Mutational analysis of a minibinder against a Paenibacillus IS110 family transposase

The target is an IS110 family transposase from Paenibacillus, possibly a single domain of it.

Target sequence: MQPVVGIDVAKGISVIQAFIDRNEPYGRMKNLQHGEKGFEQLGELLETLKQASGVEPVVVLEATGHYHRSLTEYLKRSGWTHYIV

Starting binder sequence: SEEEEAERRAEIYIRAFLLYAGASPEEIERFFSAFLRALFAQFRREFPGPPSPGESRIRFFTTLTWWALELIEELREERRRQSR

All structures and binding effects described here come from computation rather than measurement.

The first variant, F17Y+Y20S+A21F, has lower predicted affinity than the starting design, which remains the template. In the first helix of the template, F17 and Y20 both rest against target Y83, while A21 makes no consistent contact. The variant cannot be placed reliably on the target. Disturbed packing around target Y83 is a plausible cause, but the mutations cannot be separated.

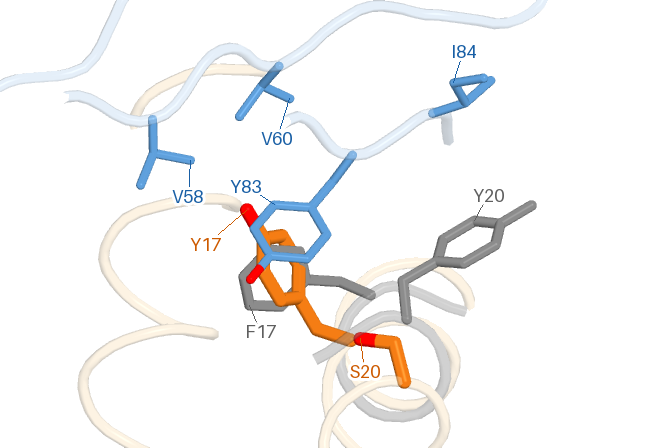
F17Y and Y20S, laid onto the earlier pose, near target V58, V60, Y83 and I84, with old side chains in gray, new ones in orange and target residues in blue. Each close-up shows one of several predicted models, with close polar atoms joined by dashes; some don't hold up in repeat predictions, and the text doesn't count them.

With Y20Q+T62F, the predicted effect is negative, and the template is kept. Binder Y20 lies against target Y83, and T62, in the third helix, against the strand residues V4 and F19 of the target. The variant's binding mode is uncertain. A phenyl ring may be too large for the threonine's site, although this pair does not isolate it.

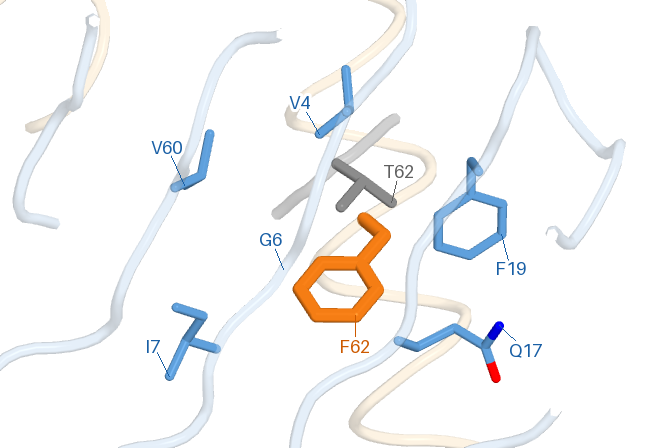
T62F with target V4, G6, F19 and V60.

E46S gives a predicted loss and is not retained. Binder E46, in the second helix, has no regular partner on the target, yet the variant yields no dependable model of the complex. The contacts do not explain this result.

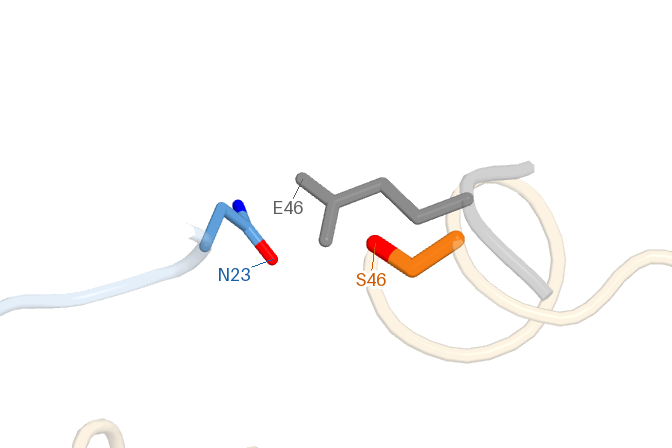
E46S with target N23.

Y20F leaves predicted affinity essentially unchanged, so the template keeps its tyrosine. Either ring packs against target Y83, which suggests that the tyrosine hydroxyl contributes little here.

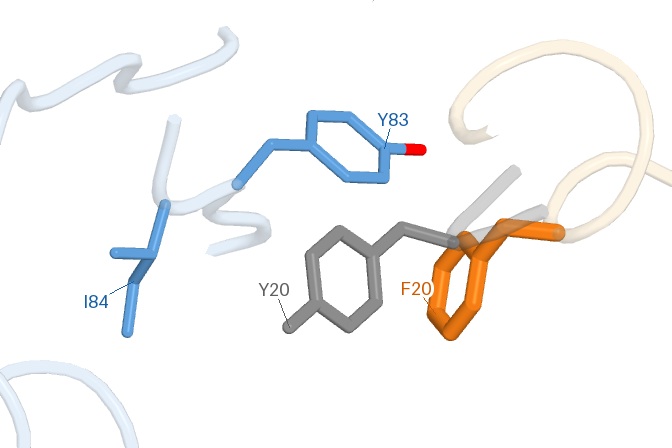
Y20F with target Y83 and I84.

For G54V+T62V, the predicted effect is positive, and this variant becomes the template. Binder G54 only grazes target D8, whereas V54 packs against both D8 and V15. Binder V62 keeps the threonine's contacts with target V4 and F19, presenting a methyl group in place of a hydroxyl to these nonpolar residues. Either the added packing or the better chemical match could account for the gain.

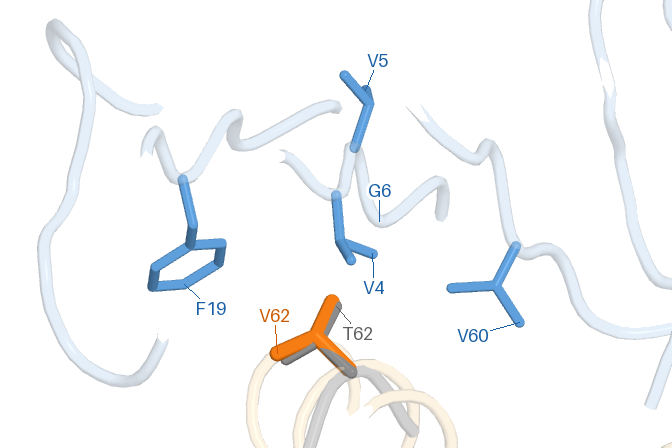
T62V with target V4, G6, F19 and V60.

Y20Q on its own raises predicted affinity and is carried forward. The glutamine still lies against target Y83 and adds a hydrogen bond to the backbone of target I84, a likely source of the improvement. Elsewhere, binder Y13 gains packing and a hydrogen bond with target E62, which binder F61 no longer touches, and binder A16 reaches target V85. The earlier loss with Y20Q+T62F now points toward T62F, although the template differed.

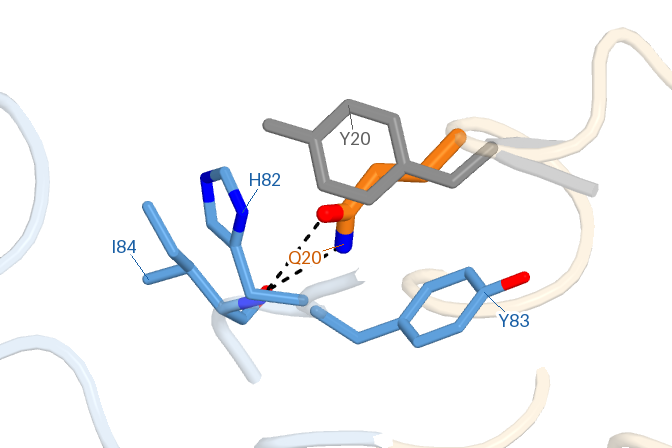
Y20Q with target H82, Y83 and I84.

The variant E55Y+F61R+W66L shows a predicted loss and is set aside. Binder Y55 adds target Q17 to the existing contact with M29, and R61 forms salt bridges with target D8 and E62. However, R61 gives up the phenylalanine's packing on target G6, I7 and V60. Binder L66 loses the tryptophan's hydrogen bond to the target Q2 backbone and its contacts with F19 and D21, while binder Y13 parts from target E62. The new polar contacts apparently do not make up for these losses.

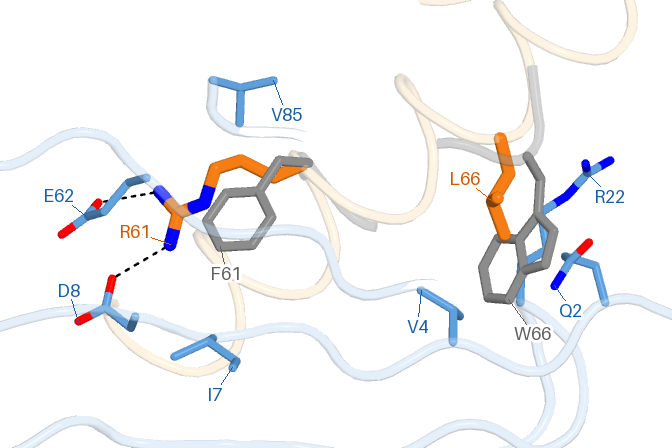
W66L and F61R with target Q2, V4, I7, D8, R22, E62 and V85.

Y13V+F61W has no appreciable predicted effect, and the template stands. Binder V13 still touches target V85 but cannot supply the tyrosine's hydrogen bond to E62. Binder W61 keeps target V60 and exchanges G6 and I7 for E62 and V85. The larger ring may cover some of the surface that the tyrosine vacates.

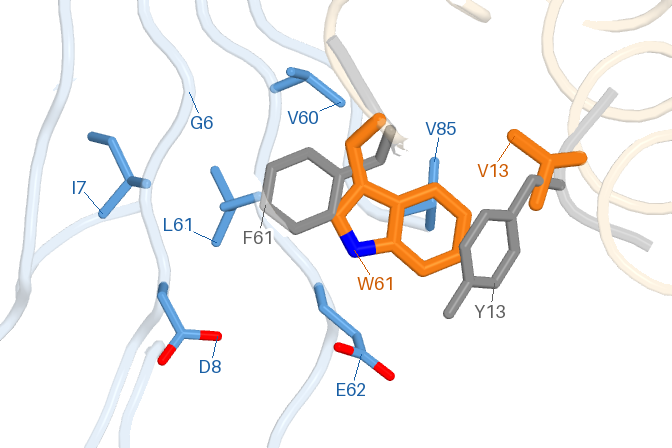
F61W and Y13V with target G6, I7, V60, E62 and V85.

After Q20A+I58Y+L69M, predicted affinity is much lower, and none of these mutations is kept. No reliable complex is obtained. Alanine cannot make the side-chain hydrogen bond from binder Q20 to target I84, and tyrosine may crowd the site of binder I58 over target G6, D8, V15 and Q17. The share of L69M, at a position that touches target Q2, is unknown.

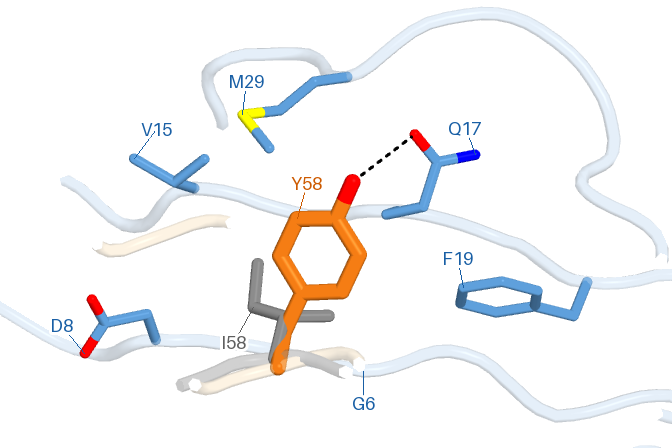
I58Y with target G6, D8, V15 and Q17.

A16L+Q20L produces a predicted loss, leaving the template in place. Binder A16 contacts target V85 and Q20 contacts target Y83 and I84, but neither leucine engages the target consistently. Binder Y13 also loses target E62, and binder F17 loses target V60. The first helix appears to sit less closely, despite its added hydrophobic surface.

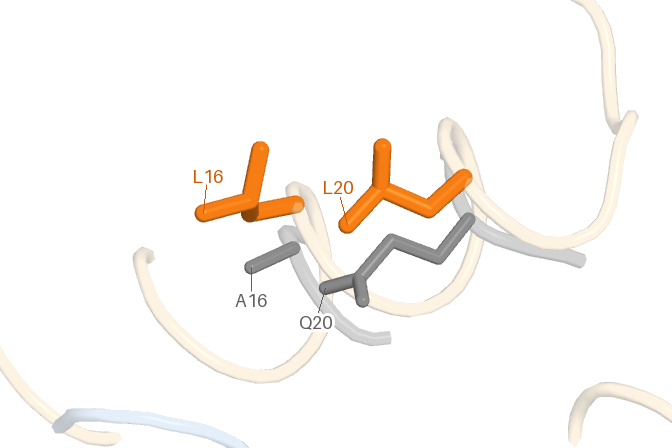
Q20L and A16L, with the old binder laid onto the new pose and no target residue near enough to be drawn.

The predicted effect of F17D is strongly negative, and the mutation is dropped. Binder F17 occupies a hydrophobic patch formed by target V60, Y83 and V85, and the aspartate variant has no well-defined placement. Burying a carboxylate there would cost it its water without offering a compensating charge, which probably explains the loss.

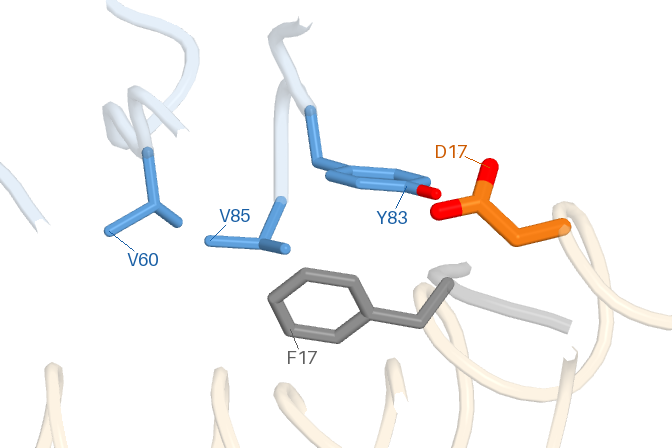
F17D, laid onto the earlier pose, with target V60, Y83 and V85.

Y13D+W66F gives a large predicted loss and is not adopted. The modelled complex becomes uncertain. Aspartate would put a negative charge beside target E62, where binder Y13 makes a hydrogen bond and also packs against V85. Phenylalanine cannot reproduce the bond from binder W66 to the target Q2 backbone. Either mutation could be responsible on this evidence.

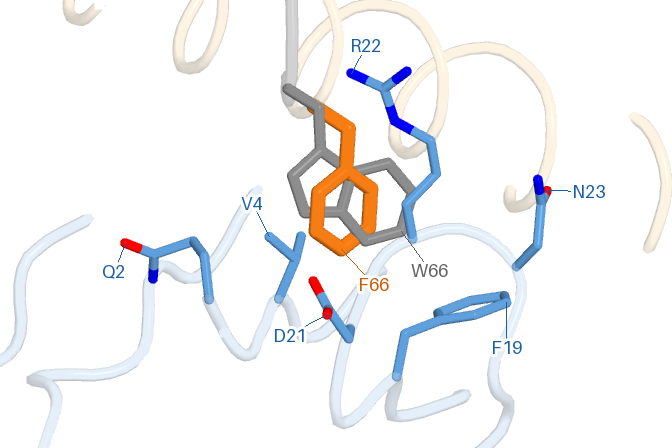
W66F with target Q2, V4, F19, D21 and R22.

With T65N, predicted affinity falls sharply, so threonine stays. Binder T65 packs against target V4, whereas N65 touches V60 instead. Packing also disappears between binder Y13 and target E62, and between binder F61 and target I7. The more polar amide, which lacks threonine's methyl group and favors helices only weakly, seems poorly suited to this valine-lined surface.

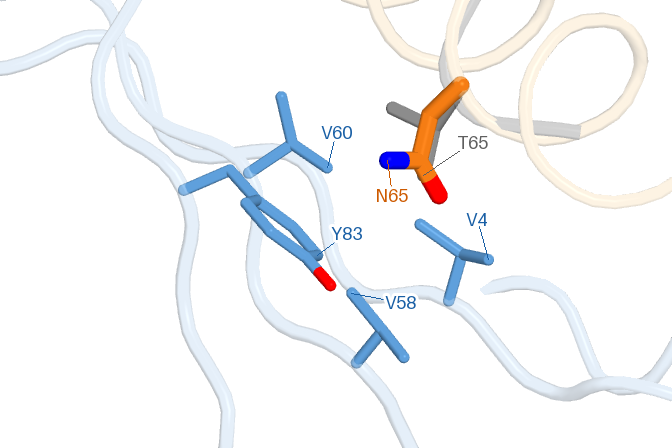
T65N with target V4, V58, V60 and Y83.

R59K+F61Y+V62M has a strongly negative predicted effect, and the template is unchanged. In the template, R59 lies against target F19, F61 against G6, I7 and V60, and V62 against V4 and F19. The variant finds no convincing position on the target. A hydroxyl at binder position 61 or a longer side chain at 62 could disrupt this close packing, but the individual effects are unresolved.

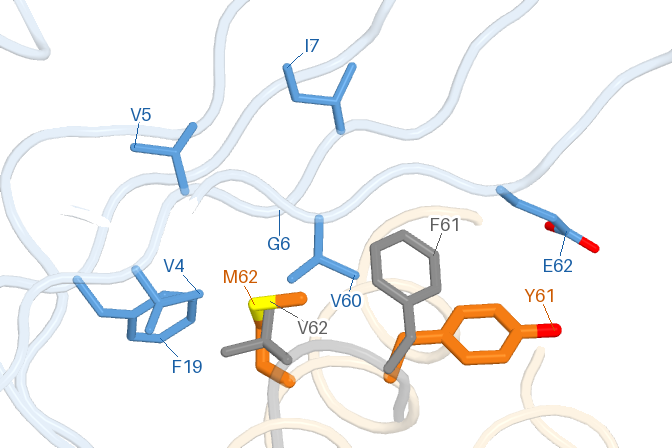
V62M and F61Y with target V4, G6, I7, F19, V60 and E62.

Predicted affinity is about the same with V62A, and valine is retained. Alanine keeps the contact with target F19 but no longer reaches V4. The interface readjusts: binder A21, E46 and I58 gain target Y83, N23 and I16, respectively, while binder Y13 and A16 lose target E62 and V85. These changes may offset one another.

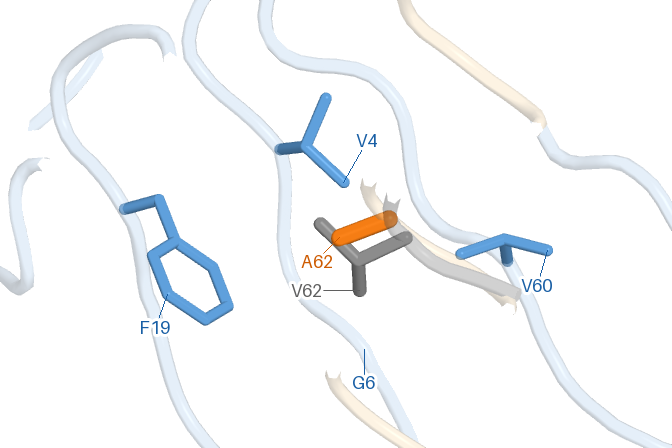
V62A with target V4, G6, F19 and V60.

V62Y causes a large predicted loss and is discarded. The valine's fit against target V4 and F19 gives way to a complex that cannot be modelled with confidence. Because alanine is tolerated here, while the phenylalanine, methionine and tyrosine variants all fare worse, the site probably has room only for a small side chain.

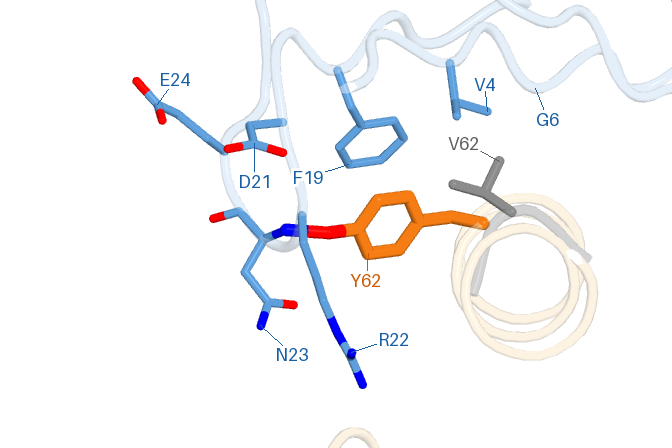
V62Y with target V4, G6, F19 and R22.

For Y13N+E46I, predicted affinity is lower, and the template is kept. Binder N13 still touches target V85 but loses the tyrosine's packing and hydrogen bond with E62. Neither residue at binder position 46 makes a lasting contact. Binder A16, F17 and F61 lose target V85, V60 and G6, respectively, although F61 gains E62. Looser packing is a possible cause, but E46I cannot be excluded, given the earlier result with E46S.

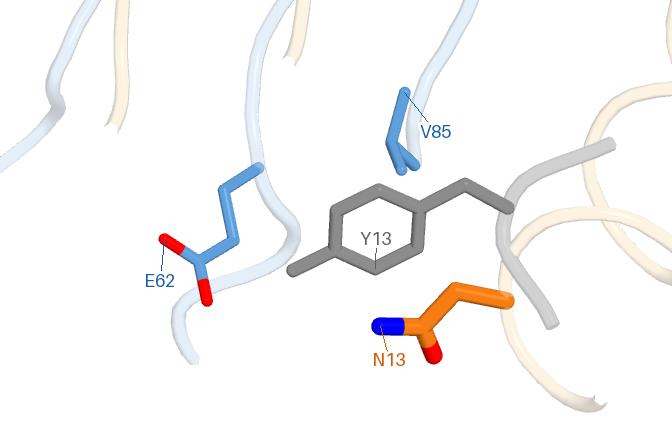
Y13N with target E62 and V85.

F17I+L19R+W66F yields a predicted gain and becomes the template. Binder I17 preserves hydrophobic contact with target Y83 and V85 but not V60, and position 19 stays off the target as either leucine or arginine. Binder F66 loses target Q2, including the hydrogen bond, but keeps V4, F19, D21 and R22 and adds M1. Binder A21, F61 and T65 gain target Y83, E62 and V60, respectively. No single mutation can be credited, but the tryptophan's bond is evidently dispensable here, which makes Y13D the likelier cause of the loss with Y13D+W66F.

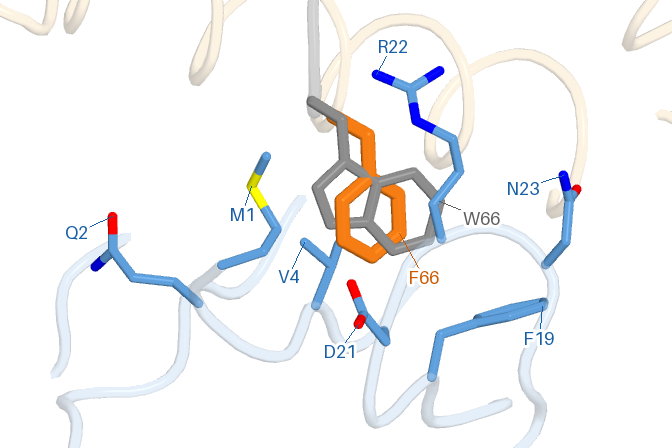
W66F with target M1, Q2, V4, F19, D21 and R22.

The predicted effect of F31V is positive, and the mutation is retained. Binder position 31, in the second helix, has no persistent target contact before or after. Binder T65 shifts from target V60 to Y83, which binder L69 now also touches. The effect is presumably indirect, perhaps through altered packing among the binder's helices.

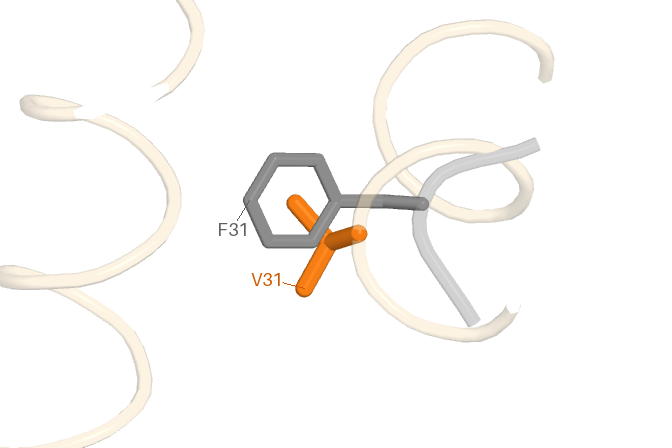
F31V, with no target residue near enough to be drawn.

The best design overall is this last template, F17I+L19R+Y20Q+F31V+G54V+T62V+W66F. Its predicted affinity is much higher than that of the starting design, and its interface is modelled with confidence.

Final binder sequence: SEEEEAERRAEIYIRAILRQAGASPEEIERVFSAFLRALFAQFRREFPGPPSPVESRIRFFVTLTFWALELIEELREERRRQSR

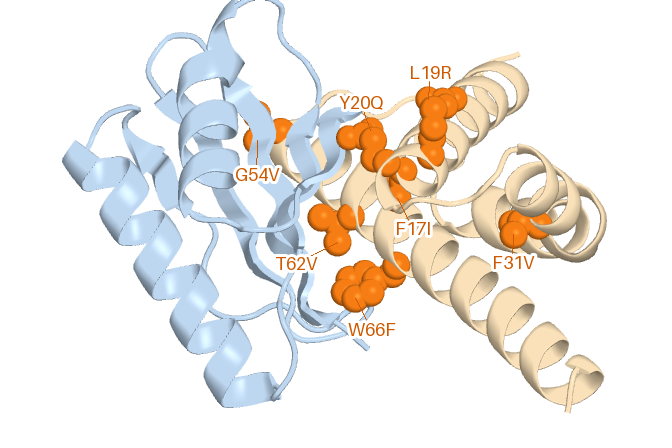
The final complex, with the target in pale blue, the binder in pale orange and side chains that differ from the start as orange spheres.

The predictions favor a binder that lays mostly nonpolar side chains across the target's strands. On the third helix, V54 and I58 cover the region around target D8 and V15, and an aromatic residue at 61 covers target V60 and its neighbors. Position 62 suits a small residue such as valine or alanine against target F19, position 65 suits threonine against target V4, and an aromatic ring at 66 spans target V4, F19, D21 and R22. Salt bridges from binder R57 to target D8 and from binder E70 to target R22 flank this core, although neither is tested by mutation.

On the first helix, the predictions favor a hydrophobic residue at 17 against target Y83 and V85, glutamine at 20 to bond with the target I84 backbone, and tyrosine at 13 beside target E62, though valine at 13 is tolerated together with F61W. They disfavor bulk at binder position 62, aspartate at 17 and probably at 13, asparagine at 65, and leucines at both 16 and 20. Second-helix positions also affect predicted binding without steady target contact, with valine preferred to phenylalanine at 31 and glutamate to serine at 46.